# Mutating a nanobody against adenylate kinase

The target is adenylate kinase from the Patescibacteria group: MNIPKTLIVMGRSGSGKGTQIELLKKQIISNQREVYHFESGHLFRQMVKGDGYTSDRLRDIIKKGELVPDFLTDWLLVGDLVQNLDDPEQILILDGYPRTLHQVDTLDRALDYYNRADDVVVIHIEVSEEEVRRRMTERGRTDDVDREAIENRITFYNEKVLPSLELLREKKNYKVFDIDGEGSVESIHQSIKEILQD

The starting nanobody, numbered sequentially like the target: EVQLVESGGGLVQAGGFLRLSCELRGSTLTVRYMAWFRQAPGKEREFVAGMKRSPIYAEFVKGRFTISRDNAKSTVYLQMSSLKPEDTAIYFCARPFDTRDLEDLDNYAYWGRGTQVTVSS

Here is the predicted structure of the unmutated complex.
């Protein structure tokens, strides 16, 4: 198995990327490689729950329905990399980053700094909007607030994340692979393994 | 095949000390990222200490235990002092999937068989 130094896993909310990342971690350690998994959602939730001026401001931004400024998301990435990316041979898994064109620019600079710019694979787990709505409804999210949240996540993905993915496709150093995310967990995992065997 | 081999457990009087060792065998993985867990009878396995860039400890440790490593020997240690009867448990070393989330019990790929520590009053 030929595992790149950097893996970016992208997909809509409900695409099952979390499950696929957990299977991937098992595969990587069976090949005796070190994994560092950056997960932006977890770090963001910690910041929202924190004390102090920055967290207070962030809670206000979220309450007003405004977008989180890129500099805060960049800080989460850069801060976490500094603390946890200790070995040039660690496999970095990026989960929930990049989400904007600005963040792609930050990522380019970070990968260049760490000598990882030439060994990046992007795995895009593709699930239709209709299938995302169906999966989110099955998780018991059926009230009007939950449905609005689902639609807001779909809109954000379409307006911010997809353009970022398209930018990555244009860049020479990112190898982007699209995977049908509407199959079984096992079939999606097999597709990912086939990408990594080359 | 990857094996984690603990040693150093035993019976000790309250207030005493023990040094647990865990050797990683059959692997090219480093001991940079390792952890100790414990399980008392009838209780769930709980995090004790972990090693990454710097050590992290469970709150109940309160400075009584020190985790360290020797990369040349592929070995991680748990120096236990000021032992209490409540520390009686099977102690396991473990190797994580993800080098970031050392306290998460579900984040572990390999486990040792464990070594018994018994602290008499």
């Amino acid at each position: 198995m030929n595992i790149p130094k950097t893996l970016i896993v992208m997909g809509r909310s409900g695409s099952g990327k979390g499950t696929q990342i957990e299977l991937l971690k098992k595969q990587i350690i069976s090949n005796q490689r070190e994994v560092y998994h950056f997960e932006s959602g977890h770090l963001f939730r910690q910041m929202v729950k924190g004390d102090g001026y920055t967290s207070d401001r962030l809670r206000d931004i979220i309450k007003k329905g405004e977008l989180v400024p890129d500099f805060l998301t960049d800080w989460l990435l850069v801060g976490d990399l500094v603390q946890n990316l200790d070995d040039p041979e660690q496999i970095l898994i990026l989960d929930g980053y990049p989400r904007t064109l600005h963040q792609v620019d930050t990522l380019d600079r970070a990968l260049d700094y760490y000598n990882r710019a030439d060994d990046v694979v992007v795995i895009h787990i593709e699930v239709s909007e209709e299938e995302v709505r169906r999966r989110m409804t099955e998780r018991g999210r059926t009230d009007d607030v939950d449905r609005e949240a689902i639609e807001n996540r779909i809109t954000f993905y379409n307006e911010k994340v997809l353009p970022s993915l398209e930018l990555l496709r244009e860049k020479k150093n990112y190898k982007v692979f699209d995977i049908d995310g509407e199959g079984s967990v096992e079939s999606i995992h097999q597709s990912i393994k086939e990408i990594l065997q080359d | 095949e990857v094996q984690l081999v603990e040693s150093g457990g035993g019976l000790v009087q309250a207030g005493g000390f023990l040094r647990l060792s865990c050797e990683l065998r059959g692997s090219t993985l480093t001991v940079r990222y390792m952890a100790w867990f414990r399980q008392a009878p009838g209780k769930e396995r709980e995090f004790v200490a972990g090693m990454k860039r710097s050590p992290i400890y469970a709150e109940f440790v309160k400075g009584r235990f020190t985790i360290s490593r020797d990369n040349a020997k592929s070995t991680v240690y748990l120096q236990m002092s000021s032992l209490k009867p409540e520390d009686t448990a099977i102690y396991f070393c473990a190797r994580p999937f993800d080098t970031r989330d050392l306290e998460d019990l579900d984040n572990y790929a390999y486990w040792g068989r464990g070594t018994q520590v018994t602290v008499s009053s």

Every structure and binding effect described here is a computer prediction, not a measurement.

## CDR3 and its CDR1 neighbours

Briefly, what does F97L+D98N+A109D do to predicted binding? The binder's F97 rests on target K26 and I29, and A109 on I29. Its D98 salt-bridges target K25 and hydrogen-bonds to the H37 backbone.

It improves it, and this mutant becomes the current lead. L97 keeps both packing partners, N98 keeps the backbone bond but loses K25, and D109 trades I29 for a salt bridge with K26. That new charge pair may help, but CDR1 and CDR2 contacts also shift, and no single mutation can take the credit.

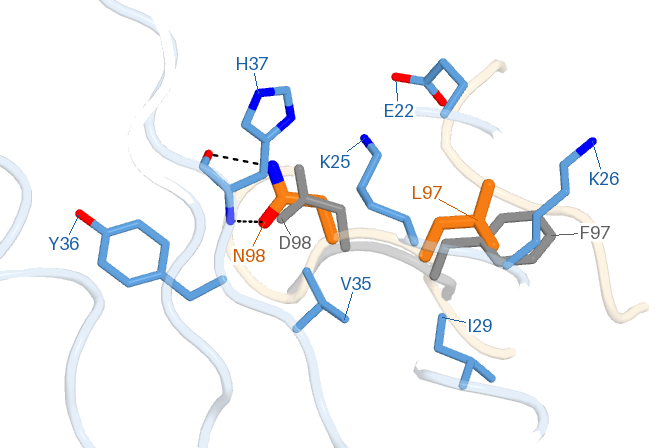
D98N and F97L near target K25, K26, I29 and H37, with old side chains gray, new ones orange and target residues blue. Dashes in these pictures mark polar contacts in a single prediction; some don't hold up in repeat predictions, and the text doesn't count them.

Would you estimate that L29V+L97I+R100L improves, impairs or maintains binding? The binder's L29 lies against target Q32, R33 and E34, and L97 against K26 and I29. Its R100 packs against target Y36 and N84 and salt-bridges D80.

It likely impairs it severely: no reliable pose emerges, so the lead stays. Leucine cannot pair with D80, making R100L a natural suspect, though the other two mutations could contribute.

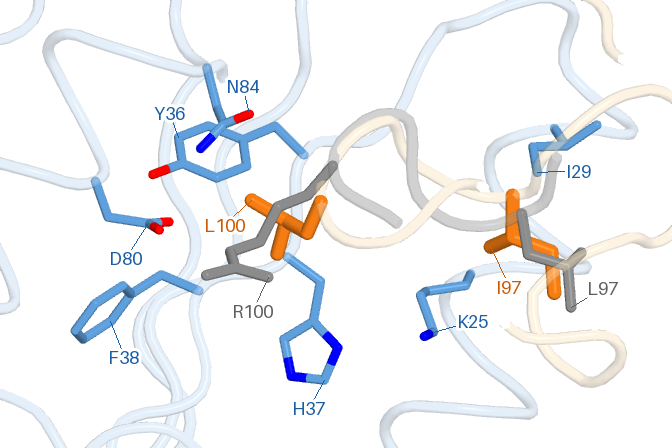
R100L and L97I, overlaid on the lead's pose, near target I29, Y36, D80 and N84.

## CDR1 along target Q32 and E34

Say we put Y33R into the binder, replacing a tyrosine that leans on target E34 and hydrogen-bonds to D86 and Q90. Gain, loss or no real change?

No real change is predicted, and Y33 stays. The arginine salt-bridges target E34, D86 and D87, but the tyrosine's bonds to D86 and Q90 go, and binder R32 loses D86. The gains and losses may simply cancel.

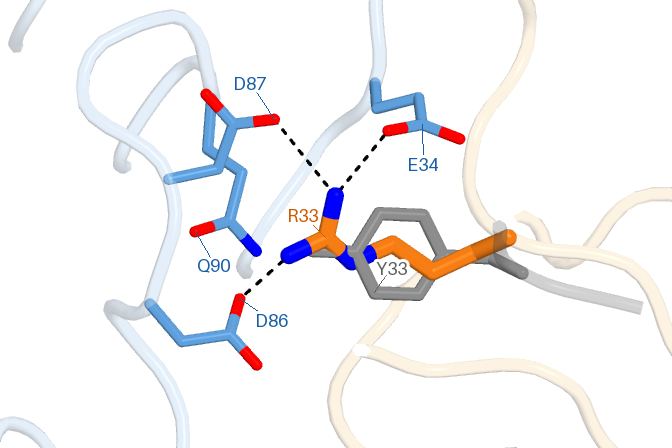
Y33R among target E34, D86, D87 and Q90.

Does V31P hurt or help? The binder's V31 has no lasting contact with the target.

It helps in the model and joins the lead. Proline makes no steady contact either, but binder R32 and Y33 gain contacts with target D87, while T28 and L29 lose some along target Q32 to E34. Proline restricts the backbone, so it may act by shaping the loop.

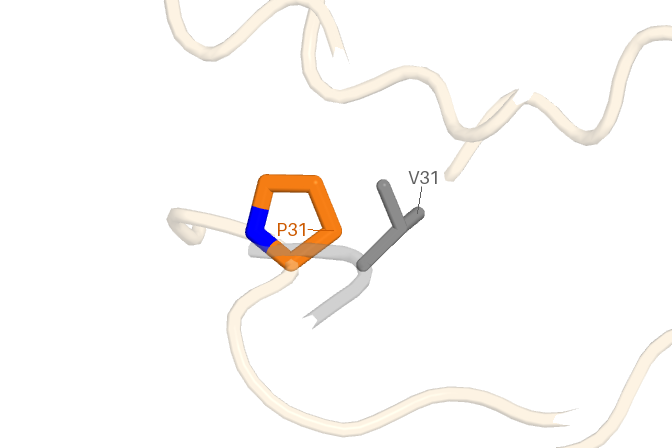
V31P, with no target residue close enough to draw.

Does S27A leave binding intact? The binder's S27 hydrogen-bonds to target Q32.

Yes, and predicted binding improves, so the mutation is kept. Alanine only grazes Q32, but binder G26 and T28 now hydrogen-bond to it, while Y110 loses a bond to the target's K26 backbone. Removing the hydroxyl may free Q32 for better-placed partners.

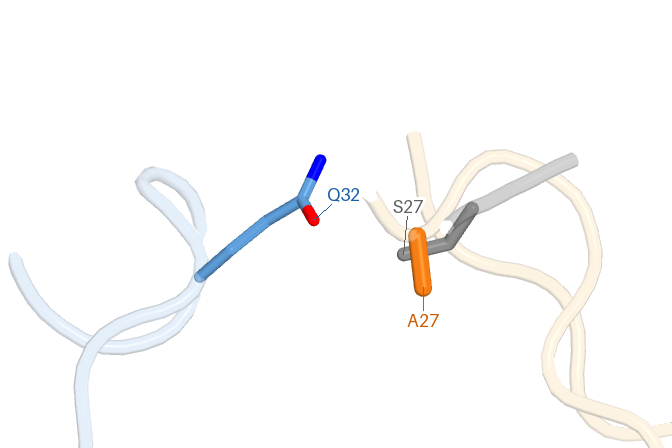
S27A beside target Q32.

## The target strand and the loop around D86

In short, how does Y33K+N98Y+Y110R affect binding? The binder's Y33 contacts target E34, D86, D87 and Q90, its N98 holds H37, and its Y110 rests on I29.

It is predicted to impair it badly, with no trustworthy pose, and the lead stands. Tyrosine may be too bulky at 98, and arginine may suit the nonpolar I29 poorly, but the effects cannot be separated.

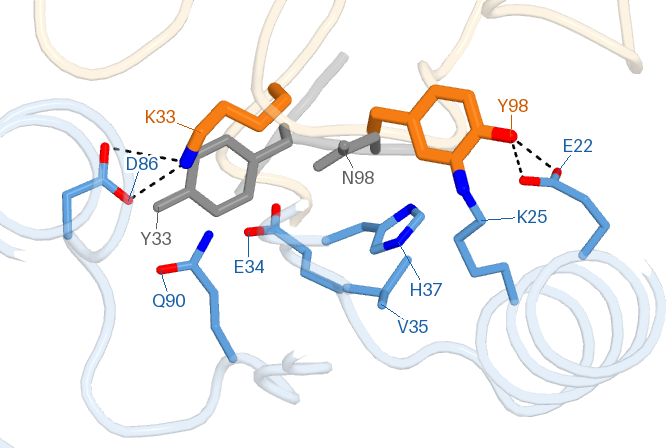
Y33K and N98Y near target K25, E34, H37, D86 and Q90.

Is Y33R+L97Q+T99D likely to improve, impair or maintain binding? The binder's Y33 spans target E34 and the D86 loop, and L97 covers I29. Its T99 packs against target E34 and V35 and hydrogen-bonds to Q90 and the V35 backbone.

It likely impairs it heavily, leaving no convincing complex, and is dropped. Y33R alone was neutral in an earlier lead, so suspicion falls on the others: L97Q puts a polar group against I29, and T99D puts a negative charge beside E34.

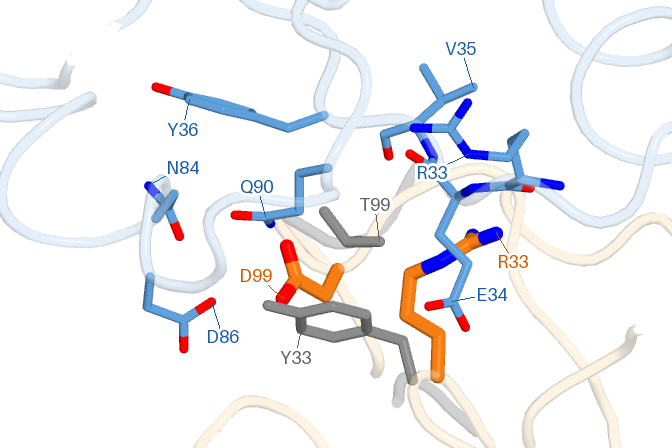
Y33R and T99D, overlaid on the lead's pose, near target E34, V35, D86 and Q90.

Suppose the binder carries R53K in CDR2, where the arginine lies against target D86 and hydrogen-bonds to its backbone. Gain, loss or little change?

Little change is expected, and R53 is retained. Lysine keeps the packing but not the hydrogen bond, which suggests that this bond contributes little.

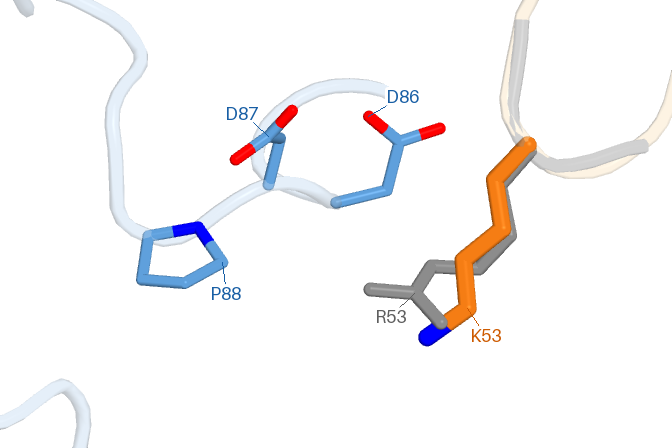
R53K near target D86, D87 and P88.

## CDR1 beside target Q32

Would P31K help or hurt? The binder's P31 only brushes target E34.

It hurts predicted binding greatly, so proline stays. Lysine scarcely reaches target E34 and D87 and forms no salt bridge. Binder R95 gains bonds to Q32 and E34, but G26 and T28 lose theirs to Q32. Since proline also outperformed valine, loop shape probably matters more here than charge.

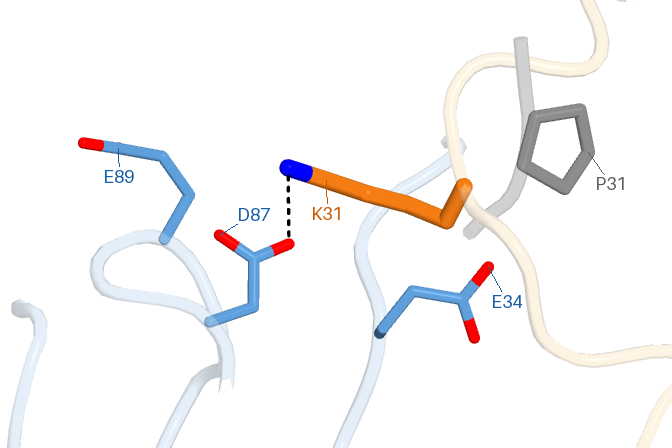
P31K near target E34, D87 and E89.

Is binding preserved with L29F? The binder's L29 now makes only glancing contact with target Q32.

Yes, and the model shows an improvement, making this mutant the current lead. The ring packs against target Q32 and E34, and binder R95 gains a hydrogen bond to the R33 backbone. The larger side chain probably fills space that leucine left open.

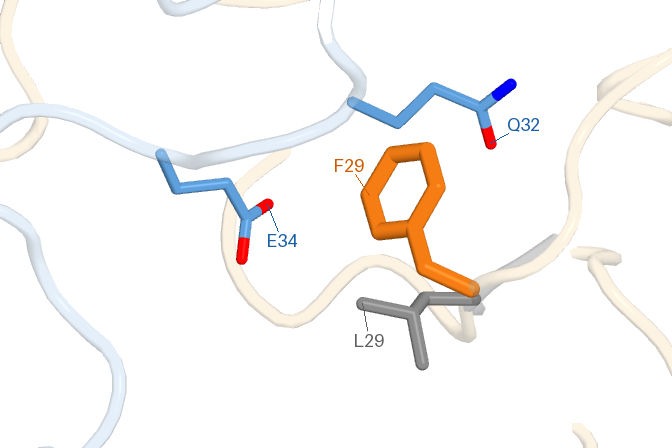
L29F against target Q32 and E34.

## CDR3 along the strand and helix

Briefly, what happens to binding with N98E? The binder's N98 sits against target H37 and hydrogen-bonds to its backbone.

The prediction is a steep decline, and N98 stays. Glutamate keeps both contacts and adds a salt bridge with target K25, so the contacts do not explain the result. The extra length, or the cost of stripping water from a charge, may outweigh the pairing.

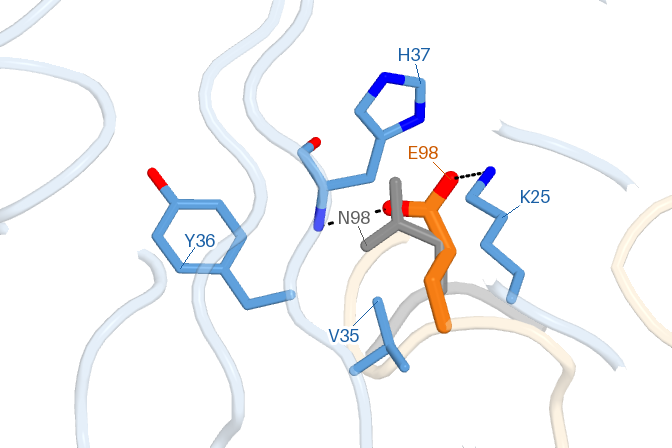
N98E near target K25, V35, Y36 and H37.

What is your estimate for F29L+N98R+T99S: better, worse or similar binding? The binder's F29 covers target Q32 and E34, N98 holds H37, and T99 is bonded to V35 and Q90.

Likely far worse, with no dependable pose, so the lead is unchanged. Earlier leads docked with L29, so that reversal is unlikely to be the whole cause. Arginine at 98 may repel target K25, and serine lacks threonine's methyl group for packing.

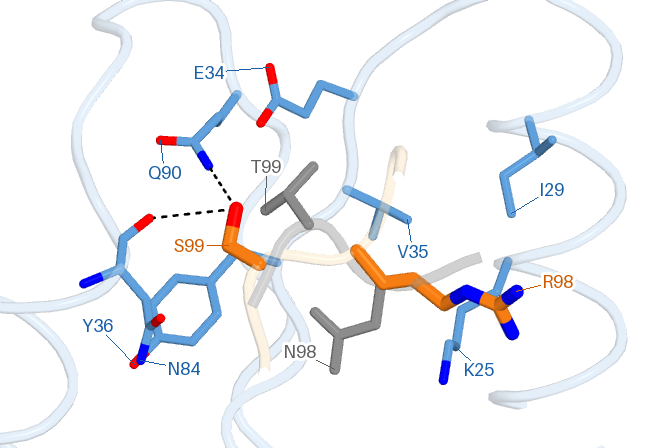
T99S and N98R near target K25, E34, V35 and Q90.

Say we introduce T99F alone. The binder's T99 nestles against target E34 and V35, pairs backbone to backbone with V35, and hydrogen-bonds to Q90. Gain, loss or neither?

A large predicted loss: the model cannot place this mutant with confidence, and T99 stays. Phenylalanine has no hydroxyl and is probably too big to let the backbones meet. Together with the aspartate and serine mutants, this suggests a site fitted closely to threonine.

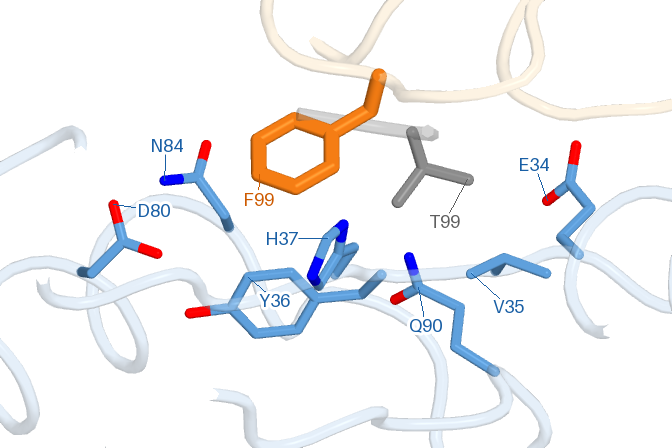
T99F near target E34, V35, Y36 and Q90.

Does F29L+Y33D+L97R hurt or help? The binder's F29 lies on target Q32 and E34, Y33 contacts E34, D86, D87 and Q90, and L97 rests on I29.

It hurts considerably in the model, which finds no credible pose, and the lead remains. Any of the three may contribute, but two look electrostatically unfavorable: aspartate faces the target's acidic cluster, and arginine lands near its K25 and K26.

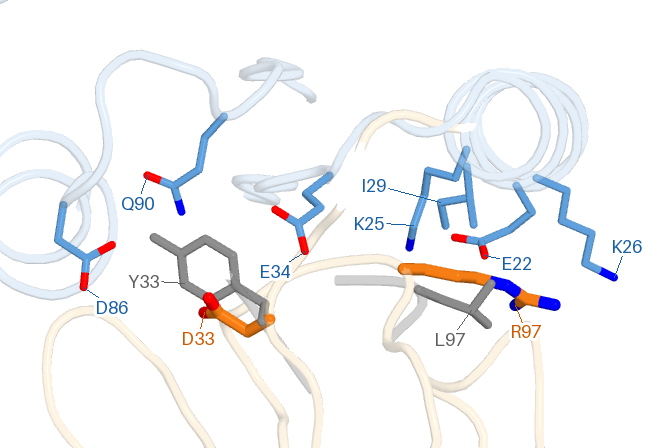
Y33D and L97R, overlaid on the lead's pose, near target K25, K26, I29, E34 and D86.

Does F29Y+L97Y+D109F leave binding intact? The binder's F29 packs against target Q32 and E34, L97 against I29, and D109 salt-bridges K26.

No, predicted binding weakens, though the complex still forms, and the mutant is not kept. Y29 retains both partners, Y97 shifts from I29 to K25 and K26, and F109 touches K26 without a charge to pair with it. Binder R95 also loses its bond to the target's R33 backbone. Aromatic bulk seems a poor substitute for the lost contacts, though no one mutation can be blamed.

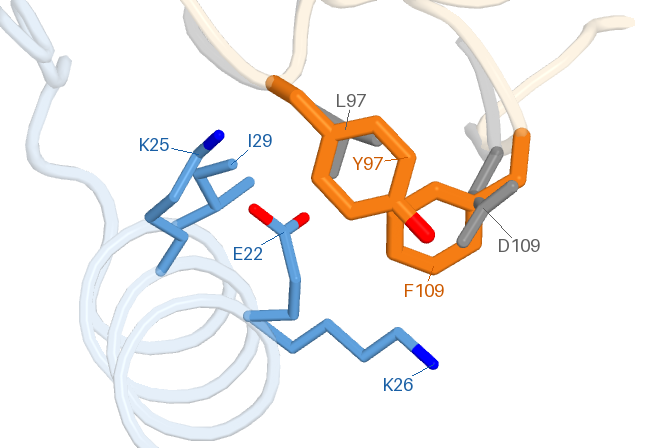
L97Y and D109F near target E22, K25, K26 and I29.

## What the target asks of a binder

The best design carries S27A+L29F+V31P+F97L+D98N+A109D and is predicted to bind far better than the start, with a confidently modelled interface.

Its sequence is: EVQLVESGGGLVQAGGFLRLSCELRGATFTPRYMAWFRQAPGKEREFVAGMKRSPIYAEFVKGRFTISRDNAKSTVYLQMSSLKPEDTAIYFCARPLNTRDLEDLDNYDYWGRGTQVTVSS

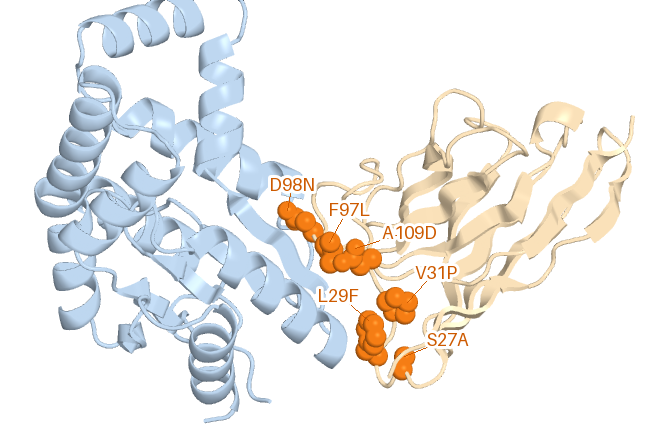
The final complex, with the target pale blue, the binder pale orange and side chains that differ from the start as orange spheres.

The predictions favor a close fit to the target strand from E34 to H37. Binder position 99 prefers threonine, bonded to target V35 and Q90, and 98 does best as the compact, neutral asparagine against H37. Flanking these, the favored arrangement has leucine at 97 and tyrosine at 110 on target I29, aspartate at 109 facing K26, and arginine at 100 facing D80. Those four positions were changed only in combinations, so their individual roles are less certain.

In CDR1, the predictions favor alanine at 27, phenylalanine at 29 and proline at 31, with G26 and T28 hydrogen-bonding to target Q32. The target's acidic D86 and D87 are met by binder R32, Y33 and R53, with arginine tolerated at 33 and lysine at 53.

They disfavor bulk at 99, glutamate at 98 and lysine at 31, and, more tentatively, polar residues at 97 or an acid at 33. An added salt bridge is no guarantee: neither Y33R nor N98E improves predicted binding, while V31P and S27A do so while hardly touching the target.